Reading replacements in a nanobody against a GYD family protein

Target, a GYD family protein from Geodermatophilaceae: MPRFVIFFAYTPETWGRMVEQPGDRTAAVRASAEAVGARLEALYWMLGEADGMVVLEAPDAQTAAAVTLTSASTGTVRSLGTHQLFDQDELQSVLARVRAGRAAFQAPGT

Starting nanobody, the binder (numbered sequentially along the chain): QVKLEESGGGLVQAGGSLRLSCAASGRISSIYLMGWFRQTPGKERELVAAIILAGGSTHYADSVKGRFTISRDNAKSTVYLQMNSLKPEDTAVYYCAAVDIDIFNAYWGPGTQVTVSS

Structure prediction before any mutation:
């Protein structure tokens, strides 16, 4: 199943609520992802422009977008980017297609 | 603050049934998803079933599909877990969870023991 990474940032108001309300945020993200057919693989918070990242397994980009947009549509978090990830086997499949494309492209009219 | 109150746990023989209930109270206007997790000693909590309160969309762990059913009442403040064809492997503490619409917090019930004897 394809993997996606989603980078996100909280609003100052959301940070304020998180400080006041200790809670199990990993469980909340896991339940929310699974409710739309995605599976939480990893969740980390970070320093810098993004406040966190989620790694999901999802059947397609539409499902990964649904996880992101459910949160973003509330105005309390922003998606900073969503990217499909490839493992080494998937990368090898991509590179094999590049080799086939090169072979077809380099011989116009021959 | 959201408070969750569970009921319906207990001892049952394999192949039997139980129905768990979870009532939510307090500041519940932002709760969009409720569900059930379970935990055995020495393991992390795992999701069992979830329901999105607006529209009733459901999700189940593979291990309980076809045996367990999550549902809610008309007021959307109470959810139920109907557990059929129970197996000894289903023995765990079952926790109700409620998720804020922003998915940044889960609230937990105190848990209820389910014991399935062979």
């Amino acid at each position: 199943m394809p993997r996606f990474v989603i980078f996100f940032a909280y609003t100052p108001e959301t940070w304020g609520r998180m400080v006041e309300q200790p809670g199990d945020r990993t469980a909340a993200v896991r339940a929310s992802a699974e409710a739309v057919g995605a599976r939480l693989e990893a969740l980390y918070w970070m320093l810098g422009e993004a406040d966190g990242m989620v790694v999901l397994e999802a059947p397609d980009a539409q499902t990964a977008a649904a996880v992101t947009l459910t949160s973003a549509s509330t105005g309390t978090v922003r998606s900073l980017g969503t990217h499909q990830l490839f493992d080494q086997d998937e990368l090898q499949s991509v590179l094999a297609r590049v080799r086939a494309g090169r072979a077809a492209f380099q011989a116009p009219g021959t | 603050q959201v408070k969750l109150e569970e009921s319906g746990g207990g001892l049952v023989q394999a192949g039997g049934s139980l129905r768990l209930s979870c009532a939510a109270s307090g500041r519940i206007s932002s709760i969009y998803l409720m569900g059930w997790f379970r935990q055995t000693p020495g393991k992390e909590r795992e999701l069992v079933a979830a329901i999105i309160l607006a529209g009733g969309s459901t999700h189940y762990a593979d291990s309980v599909k076809g045996r367990f059913t999550i549902s809610r009442d008309n007021a959307k403040s109470t959810v139920y877990l109907q557990m059929n064809s129970l197996k000894p492997e289903d023995t765990a503490v079952y926790y109700c969870a409620a998720v804020d619409i922003d998915i940044f917090n889960a609230y937990w019930g105190p848990g209820t023991q389910v014991t399935v004897s062979s």

All structures and effects described here come from computation, not from experiment.

Does D102L+A106Y weaken binding? In the binder's CDR3, D102 forms a salt bridge with target R17 and touches T76, while A106 rests on target A27 and A28. Prediction: Yes, it does. No reliable pose emerges. Leucine cannot pair with arginine's charge, and tyrosine may be too large for alanine's place, so either could be responsible.

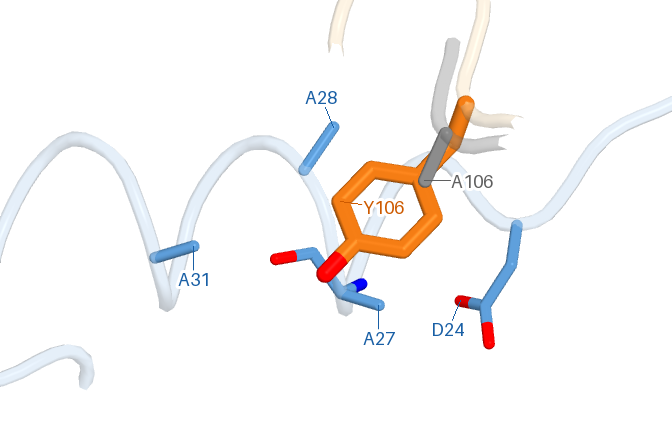
A106Y, overlaid on the earlier pose, near target D24, A27, A28 and A31, with the old side chain gray, the new one orange and target residues blue. The close-ups each come from a single predicted structure, whose polar contacts are dashed; the text goes by what most predictions agree on, which may be fewer bonds.

Is the S57W+F104N variant a weaker or stronger partner for the target? S57 in CDR2 makes no lasting contact, and F104 in CDR3 grazes target Y10, T14 and R25. Prediction: Weaker, it appears. Its placement is uncertain. Polar asparagine may suit this partly nonpolar patch poorly, though the added tryptophan could also interfere.

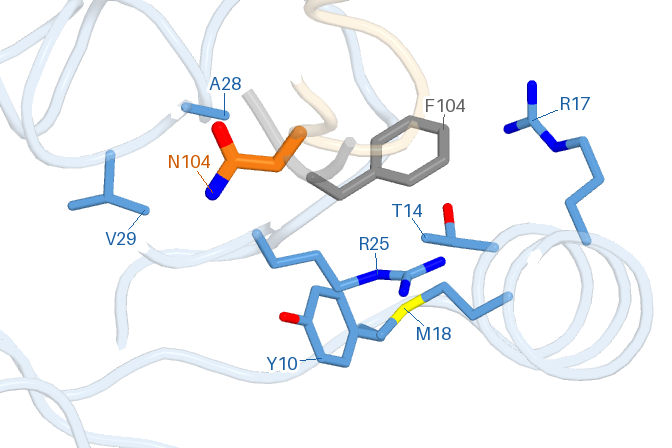
F104N with target Y10, T14, R25 and V29.

Is binding better after S29F+N105Y, or not? S29 in CDR1 has no regular partner, while N105 in CDR3 lies against target G23. Prediction: Not better, but worse. The model finds no dependable arrangement. A tyrosine ring may crowd the target loop around G23.

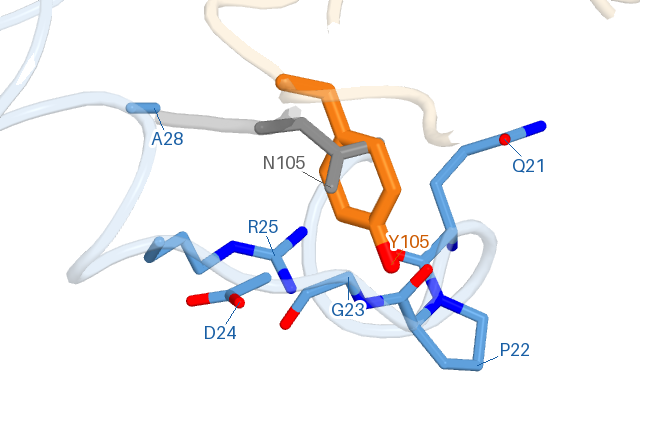
N105Y, overlaid on the earlier pose, by target P22, G23 and D24.

Does S30D+F104L weaken binding? S30 in CDR1 has no consistent contact, and F104 only brushes target Y10, T14 and R25. Prediction: No, binding looks about the same. D30 also lacks a partner, L104 packs against target Y10 and V29, and binder I101 loses touch with target T74. Leucine seems a workable hydrophobic substitute, its gains perhaps offset by that loss. The starting sequence remains the best design so far.

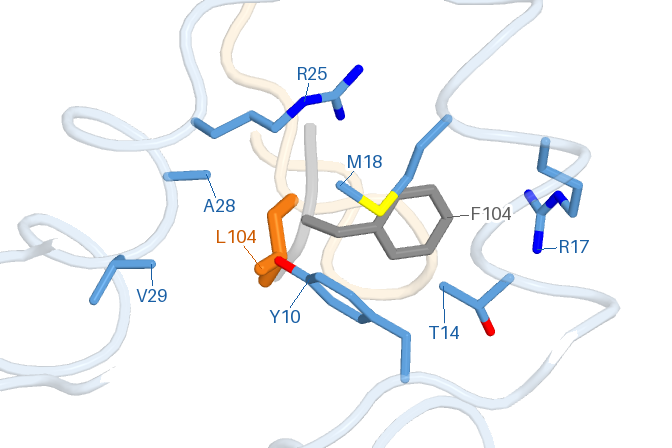
F104L with target Y10, T14, R25 and V29.

Is the Y32F+V99Y variant a weaker or stronger partner? Y32 in CDR1 hydrogen-bonds to target S32, and V99 in CDR3 sits against target A28. Prediction: Weaker, it seems. The pose is unresolved. Phenylalanine lacks tyrosine's hydrogen-bonding hydroxyl, and a ring at 99 may not fit against the target helix.

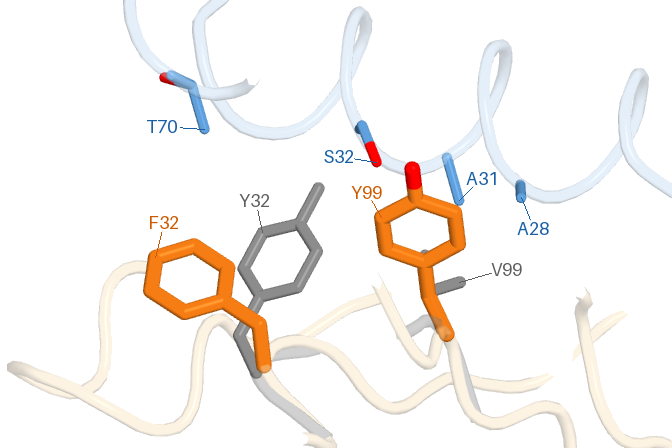
Y32F+V99Y, overlaid on the earlier pose, near target A28, A31 and S32.

Is binding better after S57T+I101V, or not? S57 has no stable partner, and I101 in CDR3 leans on target T74. Prediction: No, it is worse. No trustworthy pose results. The shorter valine may reach T74 less well, but the contacts do little to explain why such mild replacements fare badly.

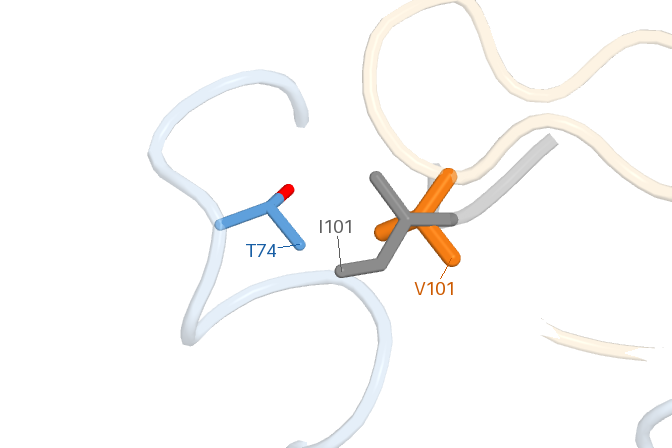
I101V beside target T74.

Does G55D+N105Y weaken binding? G55 in CDR2 makes no steady contact, and N105 touches target G23. Prediction: Yes, it weakens it. The complex is again poorly defined. Two weaker variants now share N105Y, which casts suspicion on the ring, although losing a flexible glycine could also matter.

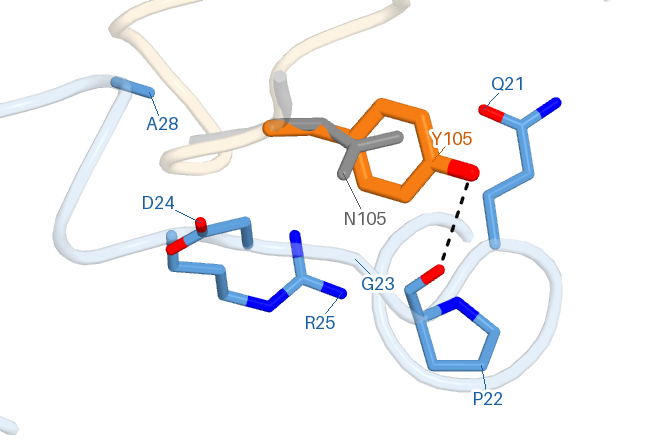
N105Y with target Q21, G23, D24 and R25.

Is the I103F+F104I variant a weaker or stronger partner? In CDR3, I103 just reaches target R25, and F104 lightly meets Y10, T14 and R25. Prediction: Apparently weaker. No convincing pose is found. Both positions stay hydrophobic, so shape is the likelier problem: a ring at 103 or branching near the backbone at 104.

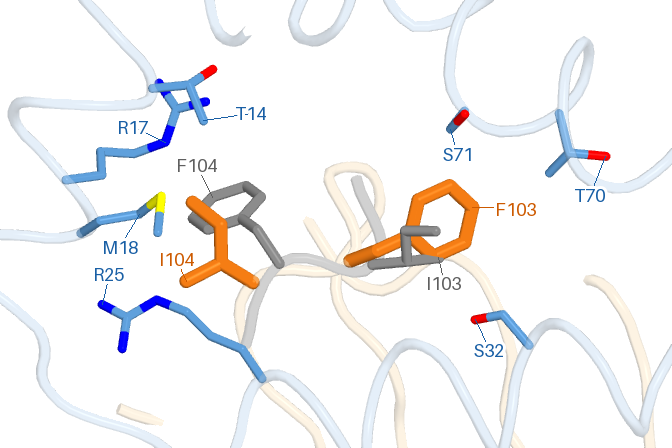
I103F+F104I among target T14, R17, M18 and R25.

Is binding better after I103V+N105V, or not? I103 makes only glancing contact with target R25, and N105 rests on G23. Prediction: Better, yes. V103 packs against target R17 and Q21 and makes a backbone hydrogen bond to R25, while V105 touches G23 and R25. Binder I101 gains a backbone hydrogen bond to target T76, and D102 gains one to R17, which it also packs against. The compact valines may let CDR3 settle closer, though neither can be credited alone. This becomes the best design so far, on which the next variants are built.

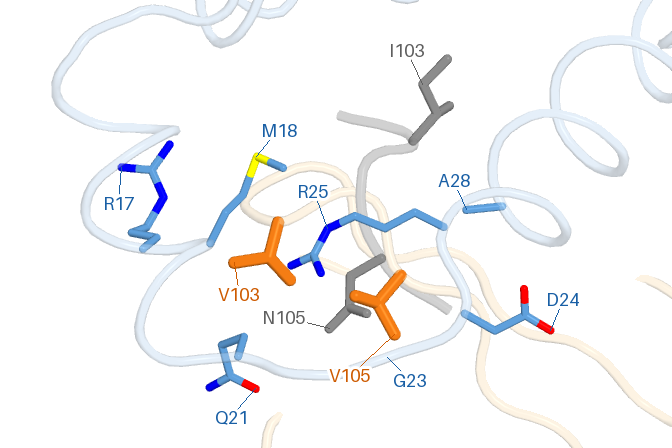
I103V+N105V with target R17, Q21, G23 and R25.

Does V103Y+A106L weaken binding? V103 engages target R17, Q21 and R25, while A106 packs on A27 and A28 and now shares a backbone-to-backbone hydrogen bond with target D24. Prediction: Yes, greatly. The model cannot place the binder reliably. Both replacements add bulk where the backbone approaches the target, which probably pushes the loop away.

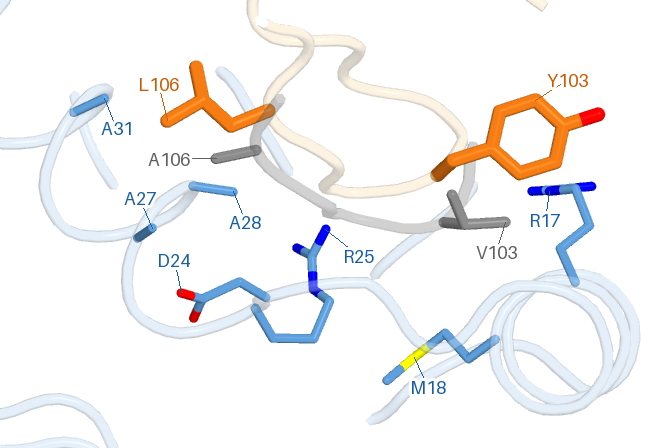
V103Y+A106L near target R17, D24, R25, A27 and A28.

Is the A50W+H59L variant a weaker or stronger partner? In CDR2, A50 skims target A35, while H59 packs against E34 and A35 and hydrogen-bonds to the E34 backbone. Prediction: Much weaker, it appears. Its position is unsettled. Tryptophan may collide with the helix, and leucine offers neither a flat ring nor a side-chain hydrogen bond.

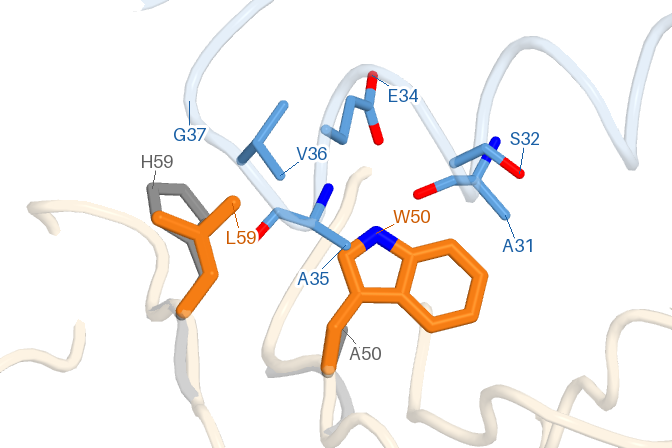
A50W+H59L, overlaid on the earlier pose, by target A31, E34 and A35.

Is binding better after D102S+V105N, or not? D102 has packing and a backbone hydrogen bond with target R17, and V105 lies against G23 and R25. Prediction: No, it gets worse. No clear pose forms. Serine removes a negative charge beside the arginine, and restoring asparagine probably gives up nonpolar packing.

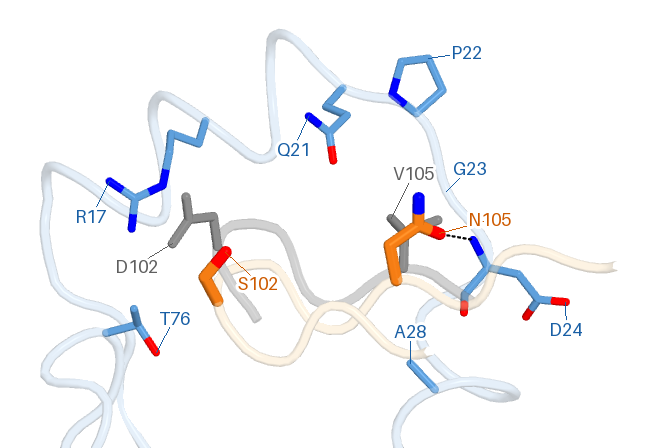
D102S+V105N with target R17, G23 and D24.

Does D102I+F104A weaken binding? D102 meets target R17, and in the best design so far F104 nestles against target Y10, T14, T76 and V77. Prediction: Yes, severely. There is no dependable pose to inspect. Alanine would leave the ring's space largely empty, and isoleucine again removes the charge beside R17.

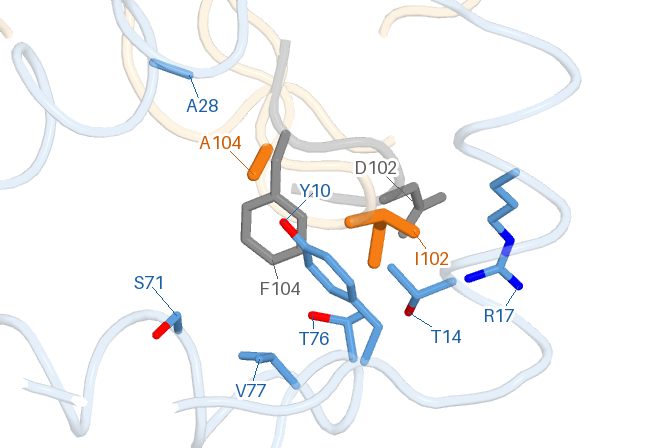
D102I+F104A near target Y10, R17, T76 and V77.

Is the F104M+V105N variant a weaker or stronger partner? F104 contacts target Y10, T14, T76 and V77, and V105 contacts G23 and R25. Prediction: Weaker, by the look of it. The arrangement is uncertain. Flexible methionine may fill the site less well than a ring, but V105N also appeared in an earlier weaker variant and could account for the decline.

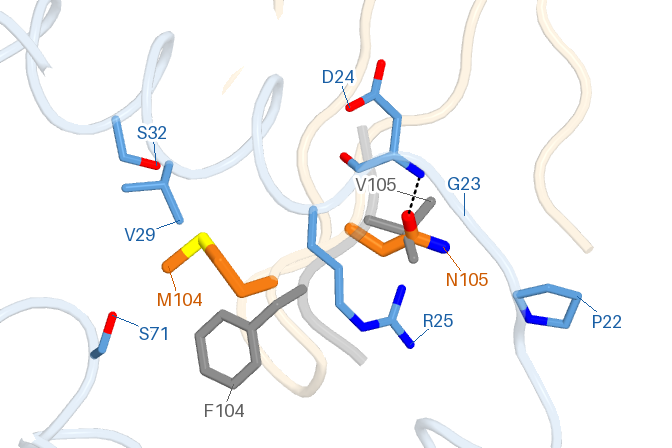
F104M+V105N with target G23, R25, V29 and S71.

Is binding better after H59Y+F104W, or not? H59 rests on target E34 and A35, with a hydrogen bond to the E34 backbone, and F104 sits among Y10, T14, T76 and V77. Prediction: Yes, far better. Y59 keeps the packing without the hydrogen bond. W104 packs against target Y10 and hydrogen-bonds to T76. The hydrogen bonds from binder Y32 to target S32 and from binder I101 to target T76 disappear. Tryptophan's broad ring and NH donor plausibly suit a site that is both aromatic and polar, but Y59 may contribute too. Both replacements are carried forward into the new best design so far.

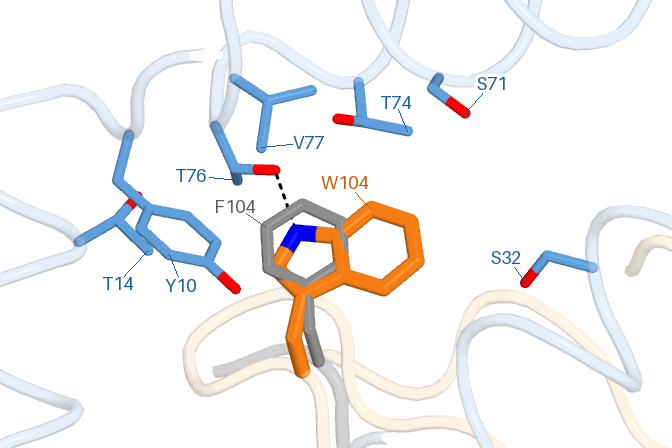
F104W with target Y10, T14, T76 and V77.

Does I101R+V105L weaken binding? I101 packs against target T74, and V105 against G23 and R25. Prediction: Yes, by a wide margin. No firm pose emerges. Arginine brings positive charge toward a surface already bearing R17 and R25, and leucine may overfill valine's space.

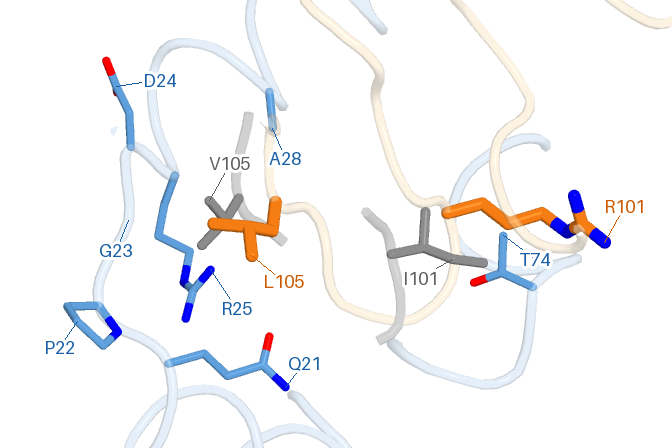
I101R+V105L near target G23, R25 and T74.

Is the I101K+A106S variant a weaker or stronger partner? I101 touches target T74, while A106 lies on A27 and A28 with its backbone bonded to that of D24. Prediction: Far weaker, it appears. The placement is unreliable. Lysine again puts charge at a hydrophobic contact, and serine's hydroxyl may be poorly accommodated between alanines.

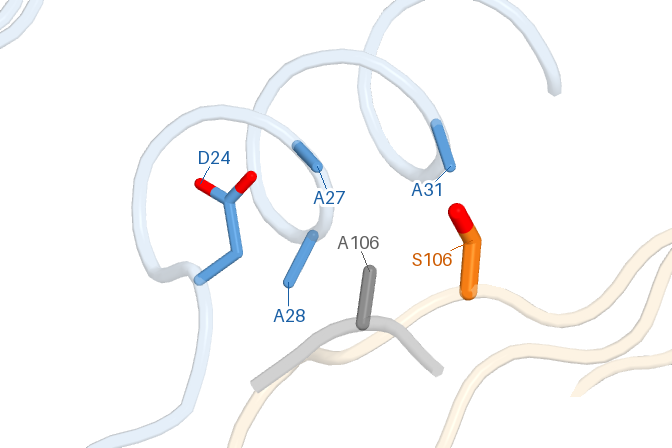
A106S with target D24, A27, A28 and A31.

Is binding better after Y59W+A106V, or not? Y59 covers target E34 and A35, and A106 sits close against D24, A27 and A28. Prediction: No, it is much worse. The pose cannot be pinned down. Even valine may be too large at 106, or tryptophan may exceed the room at 59.

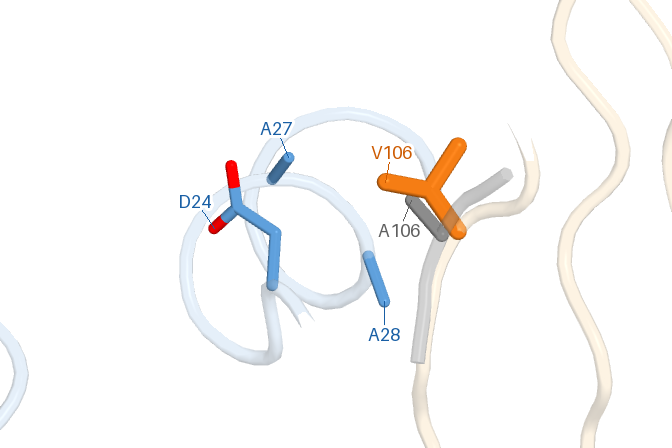
A106V beside target D24, A27 and A28.

The best design overall carries H59Y+I103V+F104W+N105V. It is predicted to bind far better than the starting nanobody, with moderate confidence in the modelled interface.

Final sequence: QVKLEESGGGLVQAGGSLRLSCAASGRISSIYLMGWFRQTPGKERELVAAIILAGGSTYYADSVKGRFTISRDNAKSTVYLQMNSLKPEDTAVYYCAAVDIDVWVAYWGPGTQVTVSS

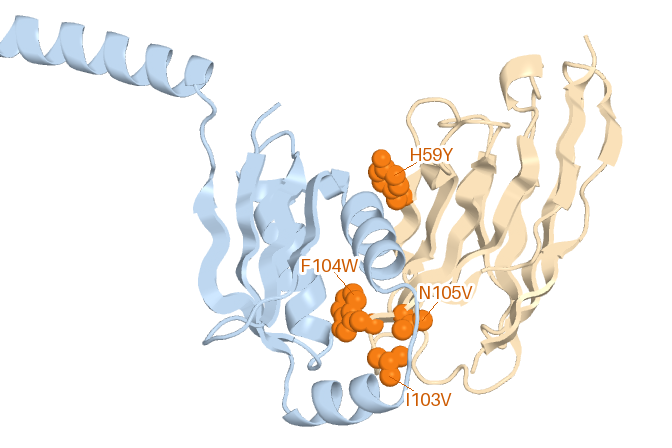
The whole final complex, with the target pale blue, the binder pale orange and side chains that differ from the start as orange spheres.

What does this target want? The predictions favor a closely fitted CDR3: hydrophobic isoleucine at 101 against target T74, aspartate at 102 beside R17, compact valines at 103 and 105 along the Q21 to R25 stretch, and alanine at 106 by D24, A27 and A28. Position 104 is the place for bulk, with tryptophan meeting target Y10 and T76. Along the target helix from A27 to A35, the favored design uses Y59 in CDR2 and retains L33 and V99, supported by framework F37, L47 and W108, though L33 and those framework residues are never varied.

The predictions disfavor rings at 50, 99, 103 and 105, anything larger or more polar than alanine at 106, positive charge at 101, loss of the acid at 102, and small or strongly polar side chains at 104. Because the replacements all come in pairs, these preferences are inferences, firmest where several variants agree.